# Shaping a minibinder against a bacterial DUF86 protein

An arginine projects from a helix of our target, a bacterial DUF86 domain-containing protein, offering both a charged tip for pairing and a long stem for packing. Three more arginines lie close by. What should a binder set against such a surface?

The target sequence: MSNRNDKLLLEDILEASSKILDYTVNMNLDSFFNDEKTKDAVARNFEIIGEASNRISESVKKKNQDIDWIRLRGFRNRIVHDYFGVDFTIVWSIIENNLEELNDKVKQILSNFK

The starting design, a 73-residue minibinder: NKELEEIYKILKKIDRPLQIIILPLYDMLEEAEAKGDKKAVKILASILKILNKIEFKLFQKINKVKKAIKASQ

In silico complex, binder last:
Amino acid sequence: MSNRNDKLLLEDILEASSKILDYTVNMNLDSFFNDEKTKDAVARNFEIIGEASNRISESVKKKNQDIDWIRLRGFRNRIVHDYFGVDFTIVWSIIENNLEELNDKVKQILSNFK
Amino acid sequence: NKELEEIYKILKKIDRPLQIIILPLYDMLEEAEAKGDKKAVKILASILKILNKIEFKLFQKINKVKKAIKASQ
């Protein structure tokens, strides 16, 4: 049990990514773009994903390089530093093309975390 | 399809250094904000706007190529 903190951080990533997928399950870009409450909730959960991924140990990251850990931190930075407004086209592109894969990979890592 | 896989690898080789450069620029931005250094904030924000735009366009192309690879398998 050398990395119990990493397990909790991975569970945070799984929970936050699952929430985003649930919140957006019947949406398209147009409906997402016009739903301020959902956009705020999605942004908050992406912040959680980025913060947790930043805190995960290098040991876990090295073992799971098929996850783009640098991009997760980069995405958190873009949301936190809202100088030009959050580009929700980018947010939607990640939800549409990348988030389910991340969620599945985190589930797989957790299933092997004993 | 070998050609698509080579294109994917090339795009990732361009995109990864850009992601790595962007991270410390955000660290510098956070520090400048904490210090109230408005000139540094303005300069860093303008640099990050350009780099983020380029990186997002690369990321979109990477996703398109990844989808094309899956469709050809």
């Amino acid at each position: 049990m050398s990395n119990r903190n990493d397990k909790l951080l991975l569970e945070d990533i799984l929970e936050a990514s699952s929430k985003i997928l649930d919140y957006t399950v019947n949406m398209n870009l147009d409906s997402f773009f016009n739903d301020e409450k959902t956009k705020d909730a999605v942004a908050r959960n992406f912040e959680i994903i980025g913060e947790a991924s930043n805190r995960i140990s290098e040991s876990v990251k090295k073992k799971n390089q098929d996850i783009d850990w640098i991009r997760l931190r980069g995405f958190r930075n873009r949301i936190v530093h809202d100088y030009f407004g959050v580009d929700f086209t980018i947010v939607w592109s990640i939800i549409e093309n990348n988030l389910e894969e991340l969620n599945d990979k985190v589930k797989q890592i957790l299933s092997n975390f004993k | 399809n070998k050609e698509l896989e080579e294109i994917y690898k090339i795009l990732k080789k361009i995109d990864r250094p850009l992601q790595i450069i962007i991270l410390p620029l955000y660290d510098m931005l956070e520090e400048a904000e904490a210090k109230g250094d408005k000139k540094a904030v303005k300069i860093l924000a303008s640099i990050l706007k350009i780099l983020n735009k380029i990186e997002f366009k690369l990321f979109q192309k990477i996703n398109k190529v990844k989808k094309a690879i899956k469709a050809s398998q």

That arginine is the target's Arg71. Every target residue we discuss is numbered 68 or higher, and every binder residue 67 or lower. The binder meets the target with two helices, and each variant is compared with the parent, the best design so far. Everything said here about structures and binding comes from computational prediction, not measurement.

## 1. Positions 27 and 59

What happens with serine in place of Asp27 and glycine in place of Phe59? The predicted effect is strongly negative. In the parent, Asp27 on the first helix pairs with target Arg73, while Phe59 on the second rests against Arg71, Ile94 and Asn98. The variant cannot be placed reliably on the target, and either loss could be responsible.

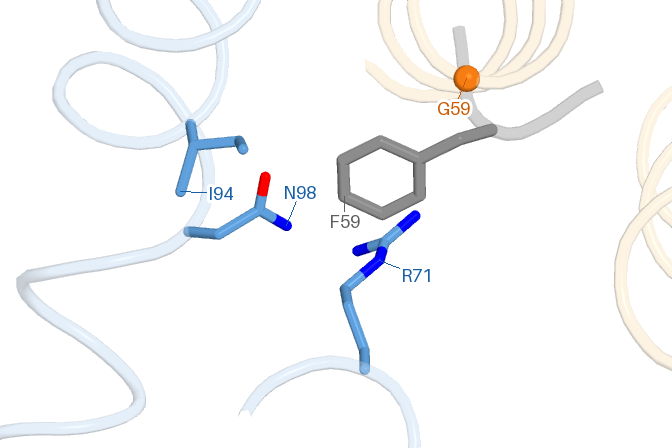
Glycine in place of Phe59 near target Arg71, Ile94 and Asn98, with old side chains gray, new ones orange and target residues blue. Only one of the repeated predictions is pictured each time, with dashes for its possible hydrogen bonds; the text goes by what most predictions agree on, which may be fewer bonds.

## 2. Position 59

What about glutamine in place of Phe59, alone? This change is expected to reduce affinity. Again no dependable bound arrangement emerges. A flexible, polar amide is probably a poor substitute for a ring lying against target Arg71 and Ile94.

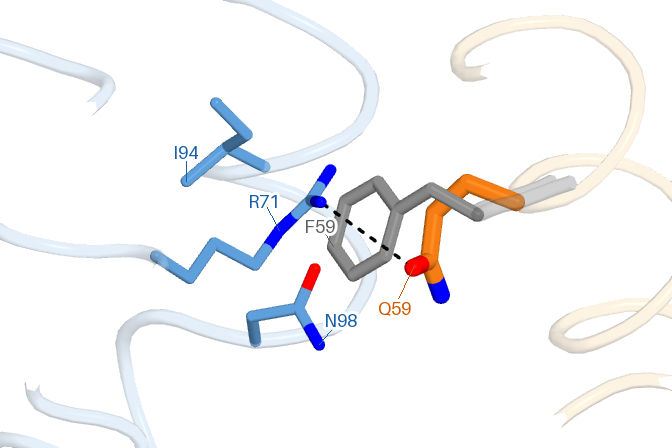
Glutamine in place of Phe59, with target Arg71, Ile94 and Asn98.

## 3. Positions 20 and 30

Does it matter if we put methionine in place of Ile20 and asparagine in place of Glu30? Predicted affinity hardly moves, and the parent stays. Methionine takes over the contact with target Ile70. Asparagine keeps the hydrogen bond to His81 but gives up the salt bridge to Arg76. A new bond from binder Gln19 to the Arg71 backbone may offset that loss.

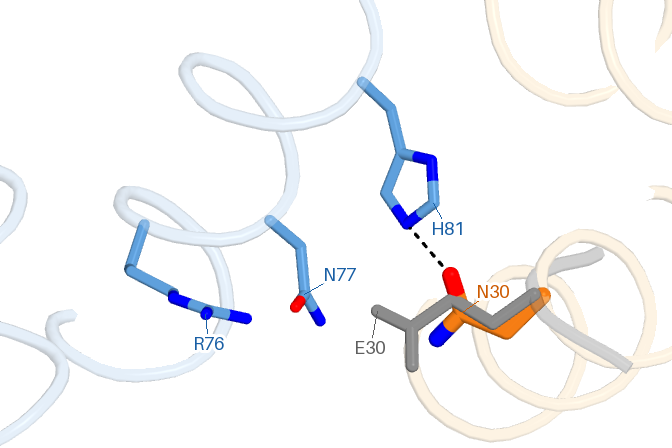
Asparagine in place of Glu30, with target Arg76, Asn77 and His81.

## 4. Positions 16, 23, 52 and 59

How does the binder fare with lysine in place of Arg16, isoleucine in place of Leu23, serine in place of Asn52 and tyrosine in place of Phe59? The predicted effect is negative. Lysine still pairs with target Asp68 but leaves Ile70, isoleucine stays against Arg73, and serine holds Arg78 only through a backbone hydrogen bond. Tyrosine bonds to Asn98 but loses Ile94. Thinner packing overall may be the cost.

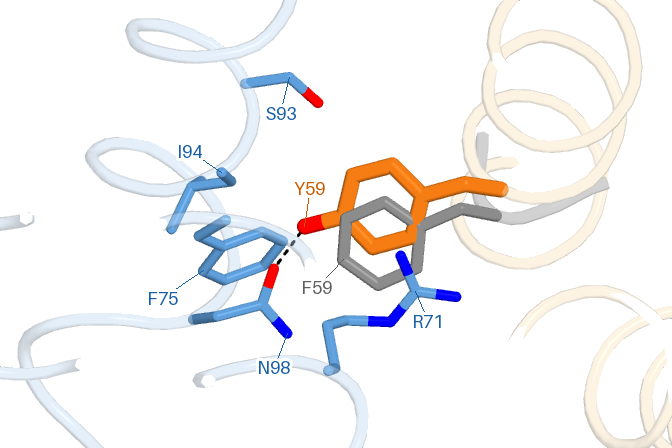
Tyrosine in place of Phe59, with target Arg71, Phe75, Ser93, Ile94 and Asn98.

## 5. Position 56

What would you expect from aspartate in place of Phe56? It is expected to enhance affinity, and this variant becomes the parent. The ring lay against target Thr89 and Ile90; aspartate keeps Ile90 and adds a salt bridge to Arg78. Binder Gln60 also settles against Ile90. These gains apparently outweigh the loss of bonds from Asn52 and Glu55 to Arg78, and of Phe59's contact with Asn98.

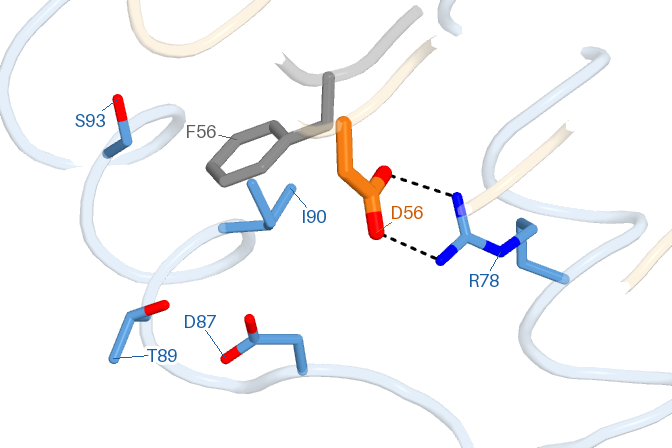
Aspartate in place of Phe56, with target Arg78, Asp87, Thr89, Ile90 and Ser93.

## 6. Positions 19, 33, 55 and 60

What follows from tryptophan in place of Gln19, glutamine in place of Glu33, aspartate in place of Glu55 and serine in place of Gln60? Together they are expected to reduce affinity sharply. Tryptophan extends beyond target Ile70 to Arg71 and Gly74, position 33 still only grazes His81, and aspartate preserves the Arg71 salt bridge. However, serine loses Ile90, and binder Asp15 approaches the like-charged Asp68. Either could contribute.

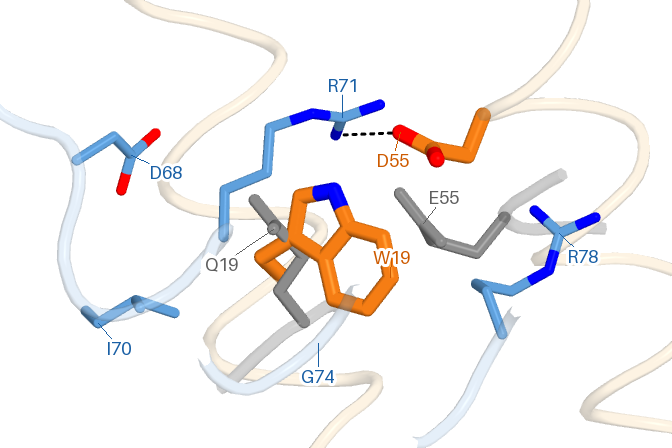
Tryptophan in place of Gln19 and aspartate in place of Glu55, with target Asp68, Ile70, Arg71, Gly74 and Arg78.

## 7. Positions 20 and 63

And glutamine in place of both Ile20 and Asn63? The predicted effect is positive, and both changes carry forward. Ile20 had come to merely brush target Ile70, whereas glutamine rests against it. Gln63 keeps the hydrogen bonds to Ser93 and Asn98 while leaving Asn97, and binder Gln60 gains a bond to Asp87. Longer reach may help, though we cannot credit either change separately.

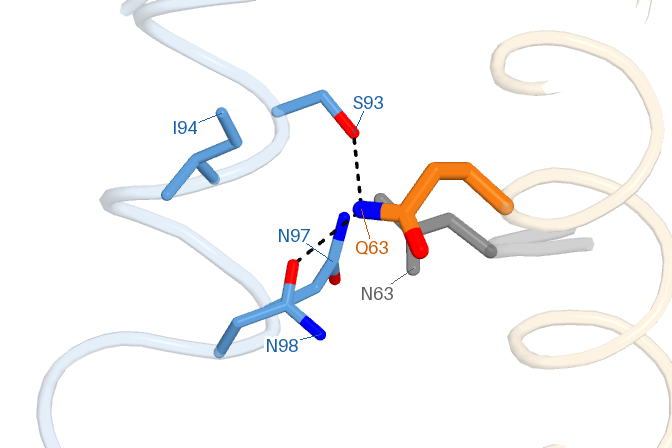
Glutamine in place of Asn63, with target Ser93, Ile94, Asn97 and Asn98.

## 8. Positions 19, 26, 60 and 67

Where do we land with lysine in place of Gln19, aspartate in place of Tyr26, leucine in place of Gln60 and glutamine in place of Lys67? The predicted effect is large and negative. Lys19 gains a salt bridge to target Asp68 but sits near the positive Arg71. Positions 26 and 30 both lose His81, leucine cannot hydrogen-bond to Asp87, and Gln67 trades a Glu96 salt bridge for a bond to Asn97. The blame may be shared.

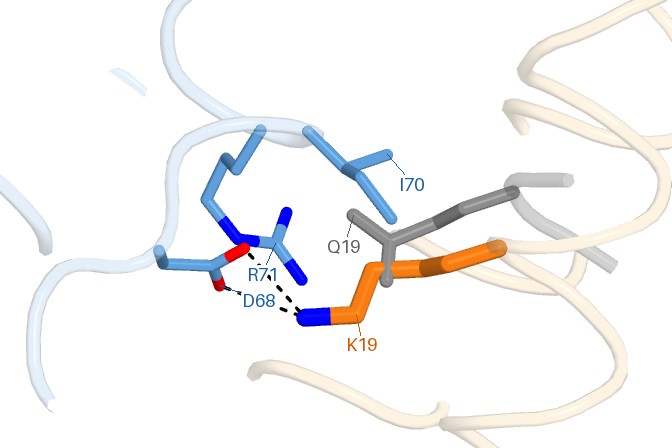
Lysine in place of Gln19, with target Asp68, Ile70 and Arg71.

## 9. Positions 26, 27, 55 and 60

What of threonine in place of both Tyr26 and Asp27, with tyrosine in place of both Glu55 and Gln60? This set is expected to reduce affinity greatly. Position 26 and binder Leu29 lose target His81, and position 27 loses its faint contact with Arg73. Tyr55 offers Arg71 a hydrogen bond instead of a salt bridge, while Tyr60 keeps Ile90 but not Asp87. Uncovering His81 is again a plausible cost.

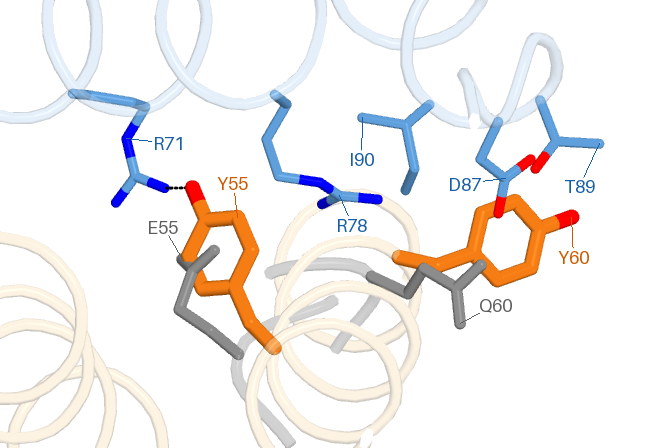
Tyrosine in place of Gln60 and Glu55, with target Arg71, Arg78, Asp87, Thr89 and Ile90.

## 10. Position 23

How does asparagine in place of Leu23 compare? The predicted effect is neutral, so the parent stands. Leucine lay against target Ile70 and Arg73. Asparagine keeps Arg73 and hydrogen-bonds to Asn77 and the Ile70 backbone. Those bonds may just repay the cost of taking an amide out of water.

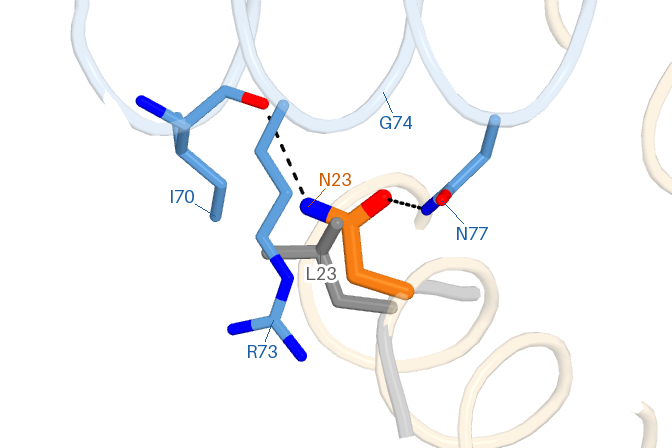
Asparagine in place of Leu23, with target Ile70, Arg73, Gly74 and Asn77.

## 11. Position 19

What does tyrosine in place of Gln19 do? It is expected to reduce affinity. Glutamine touched only target Ile70, while tyrosine also covers Arg71 and Gly74 and bonds to the backbones of Arg71 and Phe75. These richer contacts do not explain the result.

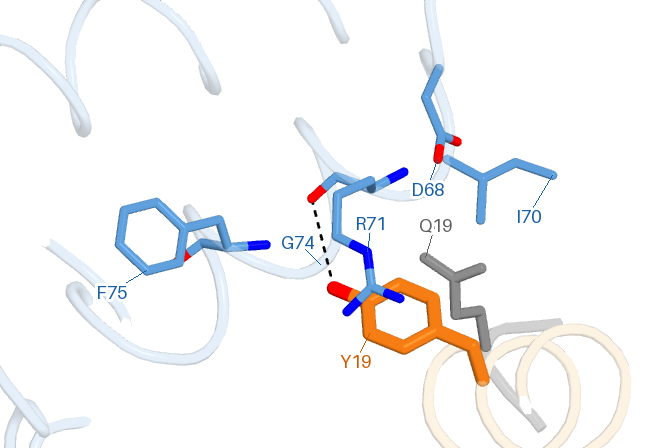
Tyrosine in place of Gln19, with target Asp68, Ile70, Arg71, Gly74 and Phe75.

## 12. Positions 19, 33, 63 and 66

What if we put asparagine in place of Gln19, glutamine in place of Glu33, leucine in place of Gln63 and glutamate in place of Lys66? A strongly negative effect is predicted. With no trustworthy model of this complex, we must reason from the parent. Leucine cannot make Gln63's hydrogen bonds to target Ser93 and Asn98, and Glu66 would probably repel Glu101, the lysine's former partner.

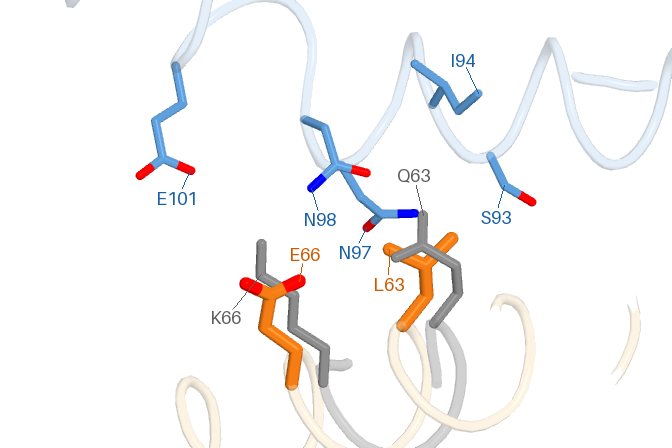
Leucine in place of Gln63 and glutamate in place of Lys66, with target Ser93, Ile94, Asn97, Asn98 and Glu101.

## 13. Position 55

Which way does glycine in place of Glu55 take us? Expected affinity is about the same, and the parent remains. The salt bridge to target Arg71 disappears, but the binder's backbone hydrogen-bonds to that arginine and Gln19 moves against it. This suggests the charge at 55 is dispensable.

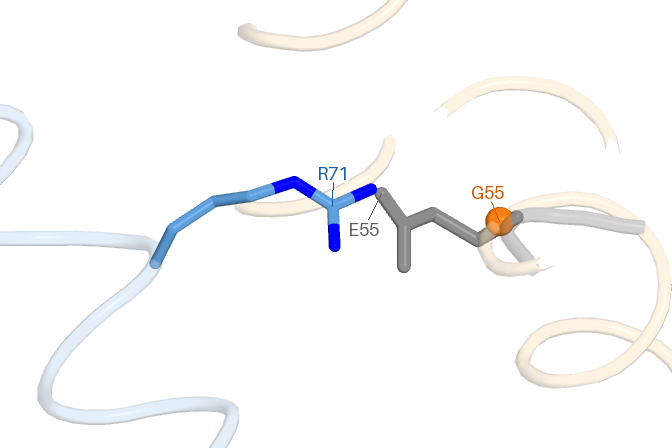
Glycine in place of Glu55, with target Arg71.

## 14. Positions 59 and 60

How about leucine in place of both Phe59 and Gln60? The pair is expected to reduce affinity. Leu59 keeps target Arg71 and Ile90 but misses Ile94. Leu60 keeps Ile90 without the Asp87 bond, and binder Gln63 loses Ser93. Hydrophobic character alone seems insufficient here.

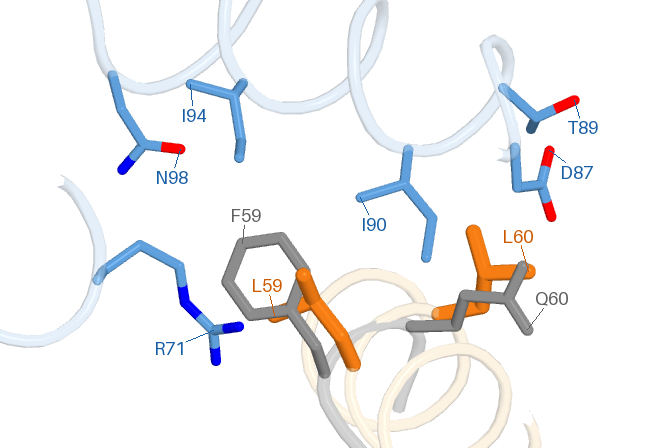
Leucine in place of Phe59 and Gln60, with target Arg71, Asp87, Thr89, Ile90, Ile94 and Asn98.

## 15. Positions 15 and 30

What comes of glutamate in place of Asp15 and glutamine in place of Glu30? The predicted effect is heavily negative. Glu15 still pairs with target Arg71, but binder Glu55 switches from Arg71 to Arg78. Gln30 loses Arg76 and only skims His81. Since asparagine at 30 was tolerated without Arg76, losing His81 or lengthening residue 15 is the likelier cause.

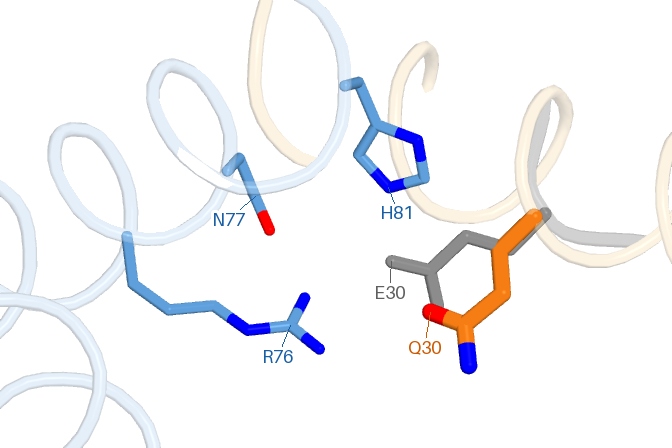
Glutamine in place of Glu30, with target Arg76, Asn77 and His81.

## 16. Position 52

What is your guess for glutamate in place of Asn52? It is expected to reduce affinity substantially. Glutamate stays against target Arg78 and adds a salt bridge to it. Elsewhere the binder gains contacts with Tyr83 and Phe84, while Gln60 loses Asp87. The binder may shift, but the contacts leave so large a drop unexplained.

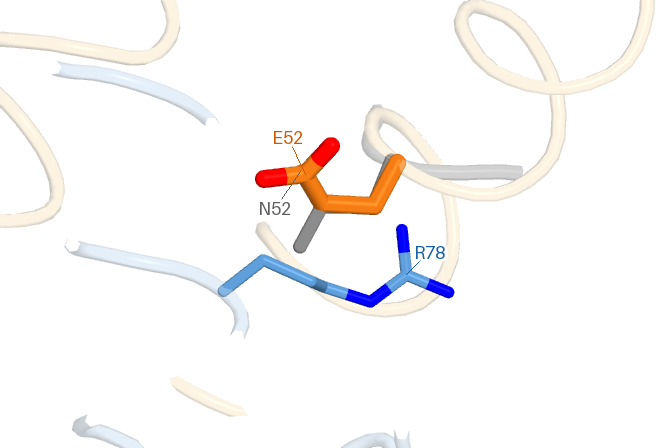
Glutamate in place of Asn52, with target Arg78.

## 17. Positions 19, 23, 55 and 67

What results from tyrosine in place of Gln19, asparagine in place of Leu23, glycine in place of Glu55 and arginine in place of Lys67? The combination is expected to enhance affinity, and it becomes the parent. Tyr19 covers target Ile70, Arg71 and Gly74, and both it and the Gly55 backbone hydrogen-bond to Arg71. Asn23 bonds to Asn77 and the backbones of Ile70 and Gly74. Arg67 exchanges the Glu96 salt bridge for contact with Asn97.

Singly, the first three changes were predicted to be negative or neutral. Perhaps glycine makes room around Arg71 for tyrosine, though Arg67 may also contribute.

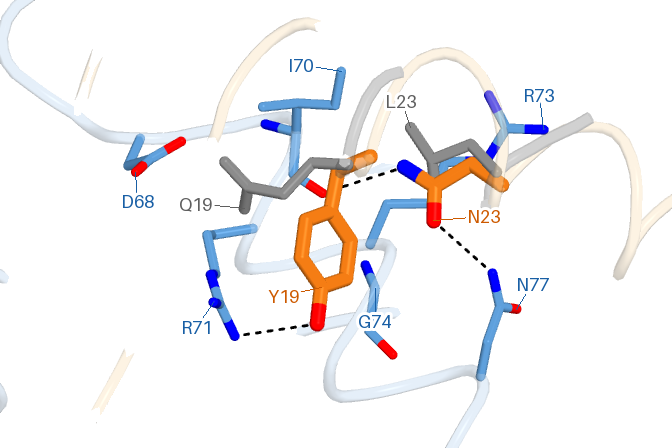
Asparagine in place of Leu23 and tyrosine in place of Gln19, with target Asp68, Ile70, Arg71, Arg73, Gly74 and Asn77.

## 18. Positions 52 and 59

How does this parent respond to glutamate in place of Asn52 and leucine in place of Phe59? A negative effect is predicted. Glutamate again pairs with target Arg78, while leucine keeps Arg71 and Ile94 but loses Ile90. Binder Tyr19 also slips off Ile70. Leucine may be too small to span both Ile90 and Ile94, although its effect is not isolated.

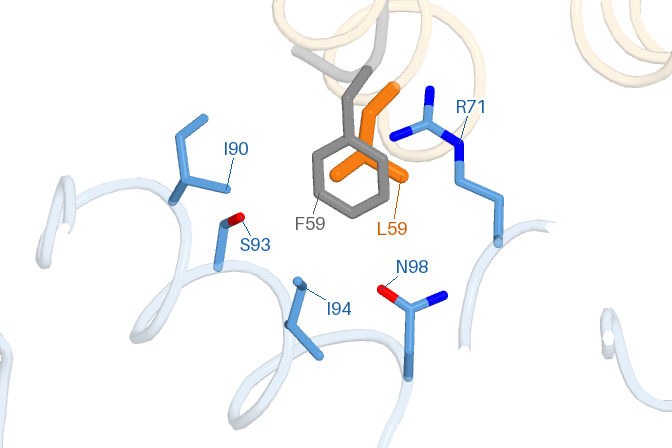
Leucine in place of Phe59, with target Arg71, Ile90, Ser93, Ile94 and Asn98.

## 19. Positions 12, 15, 30 and 67

What do we get with glutamine in place of Lys12, glutamate in place of Asp15, serine in place of Glu30 and isoleucine in place of Arg67? These changes are expected to reduce affinity steeply. Position 12 loses its salt bridge to target Asp68. Serine still bonds to His81 but no longer lies against it or reaches Arg76. Positions 15 and 67 keep their partners, yet Tyr19 and Gly55 lose their bonds to Arg71. Several losses probably add up.

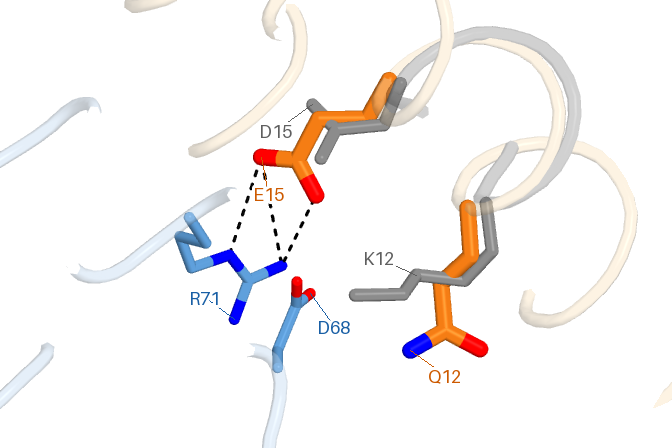
Glutamate in place of Asp15 and glutamine in place of Lys12, with target Asp68 and Arg71.

## What the target asks of a binder

The best design is variant 17, predicted to bind far better than the start. It carries Tyr19, Gln20, Asn23, Gly55, Asp56, Gln63 and Arg67, and its interface is modelled with confidence.

Its sequence: NKELEEIYKILKKIDRPLYQIINPLYDMLEEAEAKGDKKAVKILASILKILNKIGDKLFQKIQKVKRAIKASQ

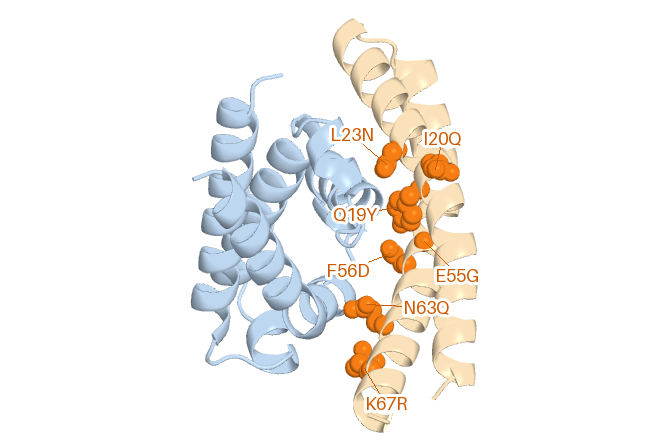
The final complex, with the target pale blue, the binder pale orange and side chains that differ from the start as orange spheres.

On the binder's second helix, the predictions favor phenylalanine at 59, spanning target Arg71, Ile90 and Ile94, and aspartate at 56, paired with Arg78. Single changes support both. Evidence from combined changes also favors glutamine at 60 against Ile90, glutamine at 63 bonding to Ser93 and Asn98, and lysine at 66 facing Glu101.

On the first helix, they favor keeping target His81 covered, with tyrosine at 26 and a residue at 30 that both touches it and hydrogen-bonds to it. Lysine at 12, aspartate at 15 and glutamine at 20 meet Asp68, Arg71 and Ile70 respectively, though none is tested alone. Tyrosine at 19 is favored only in company with Asn23, Gly55 and Arg67.

The predictions argue against replacing Phe59, against glutamate at 52 and, less directly, against glutamate at 15 or 66 and small residues at 26. Even on this arginine-rich surface, an acid must be well placed: positions 56 and 52 can each pair with target Arg78, with opposite predicted effects on affinity.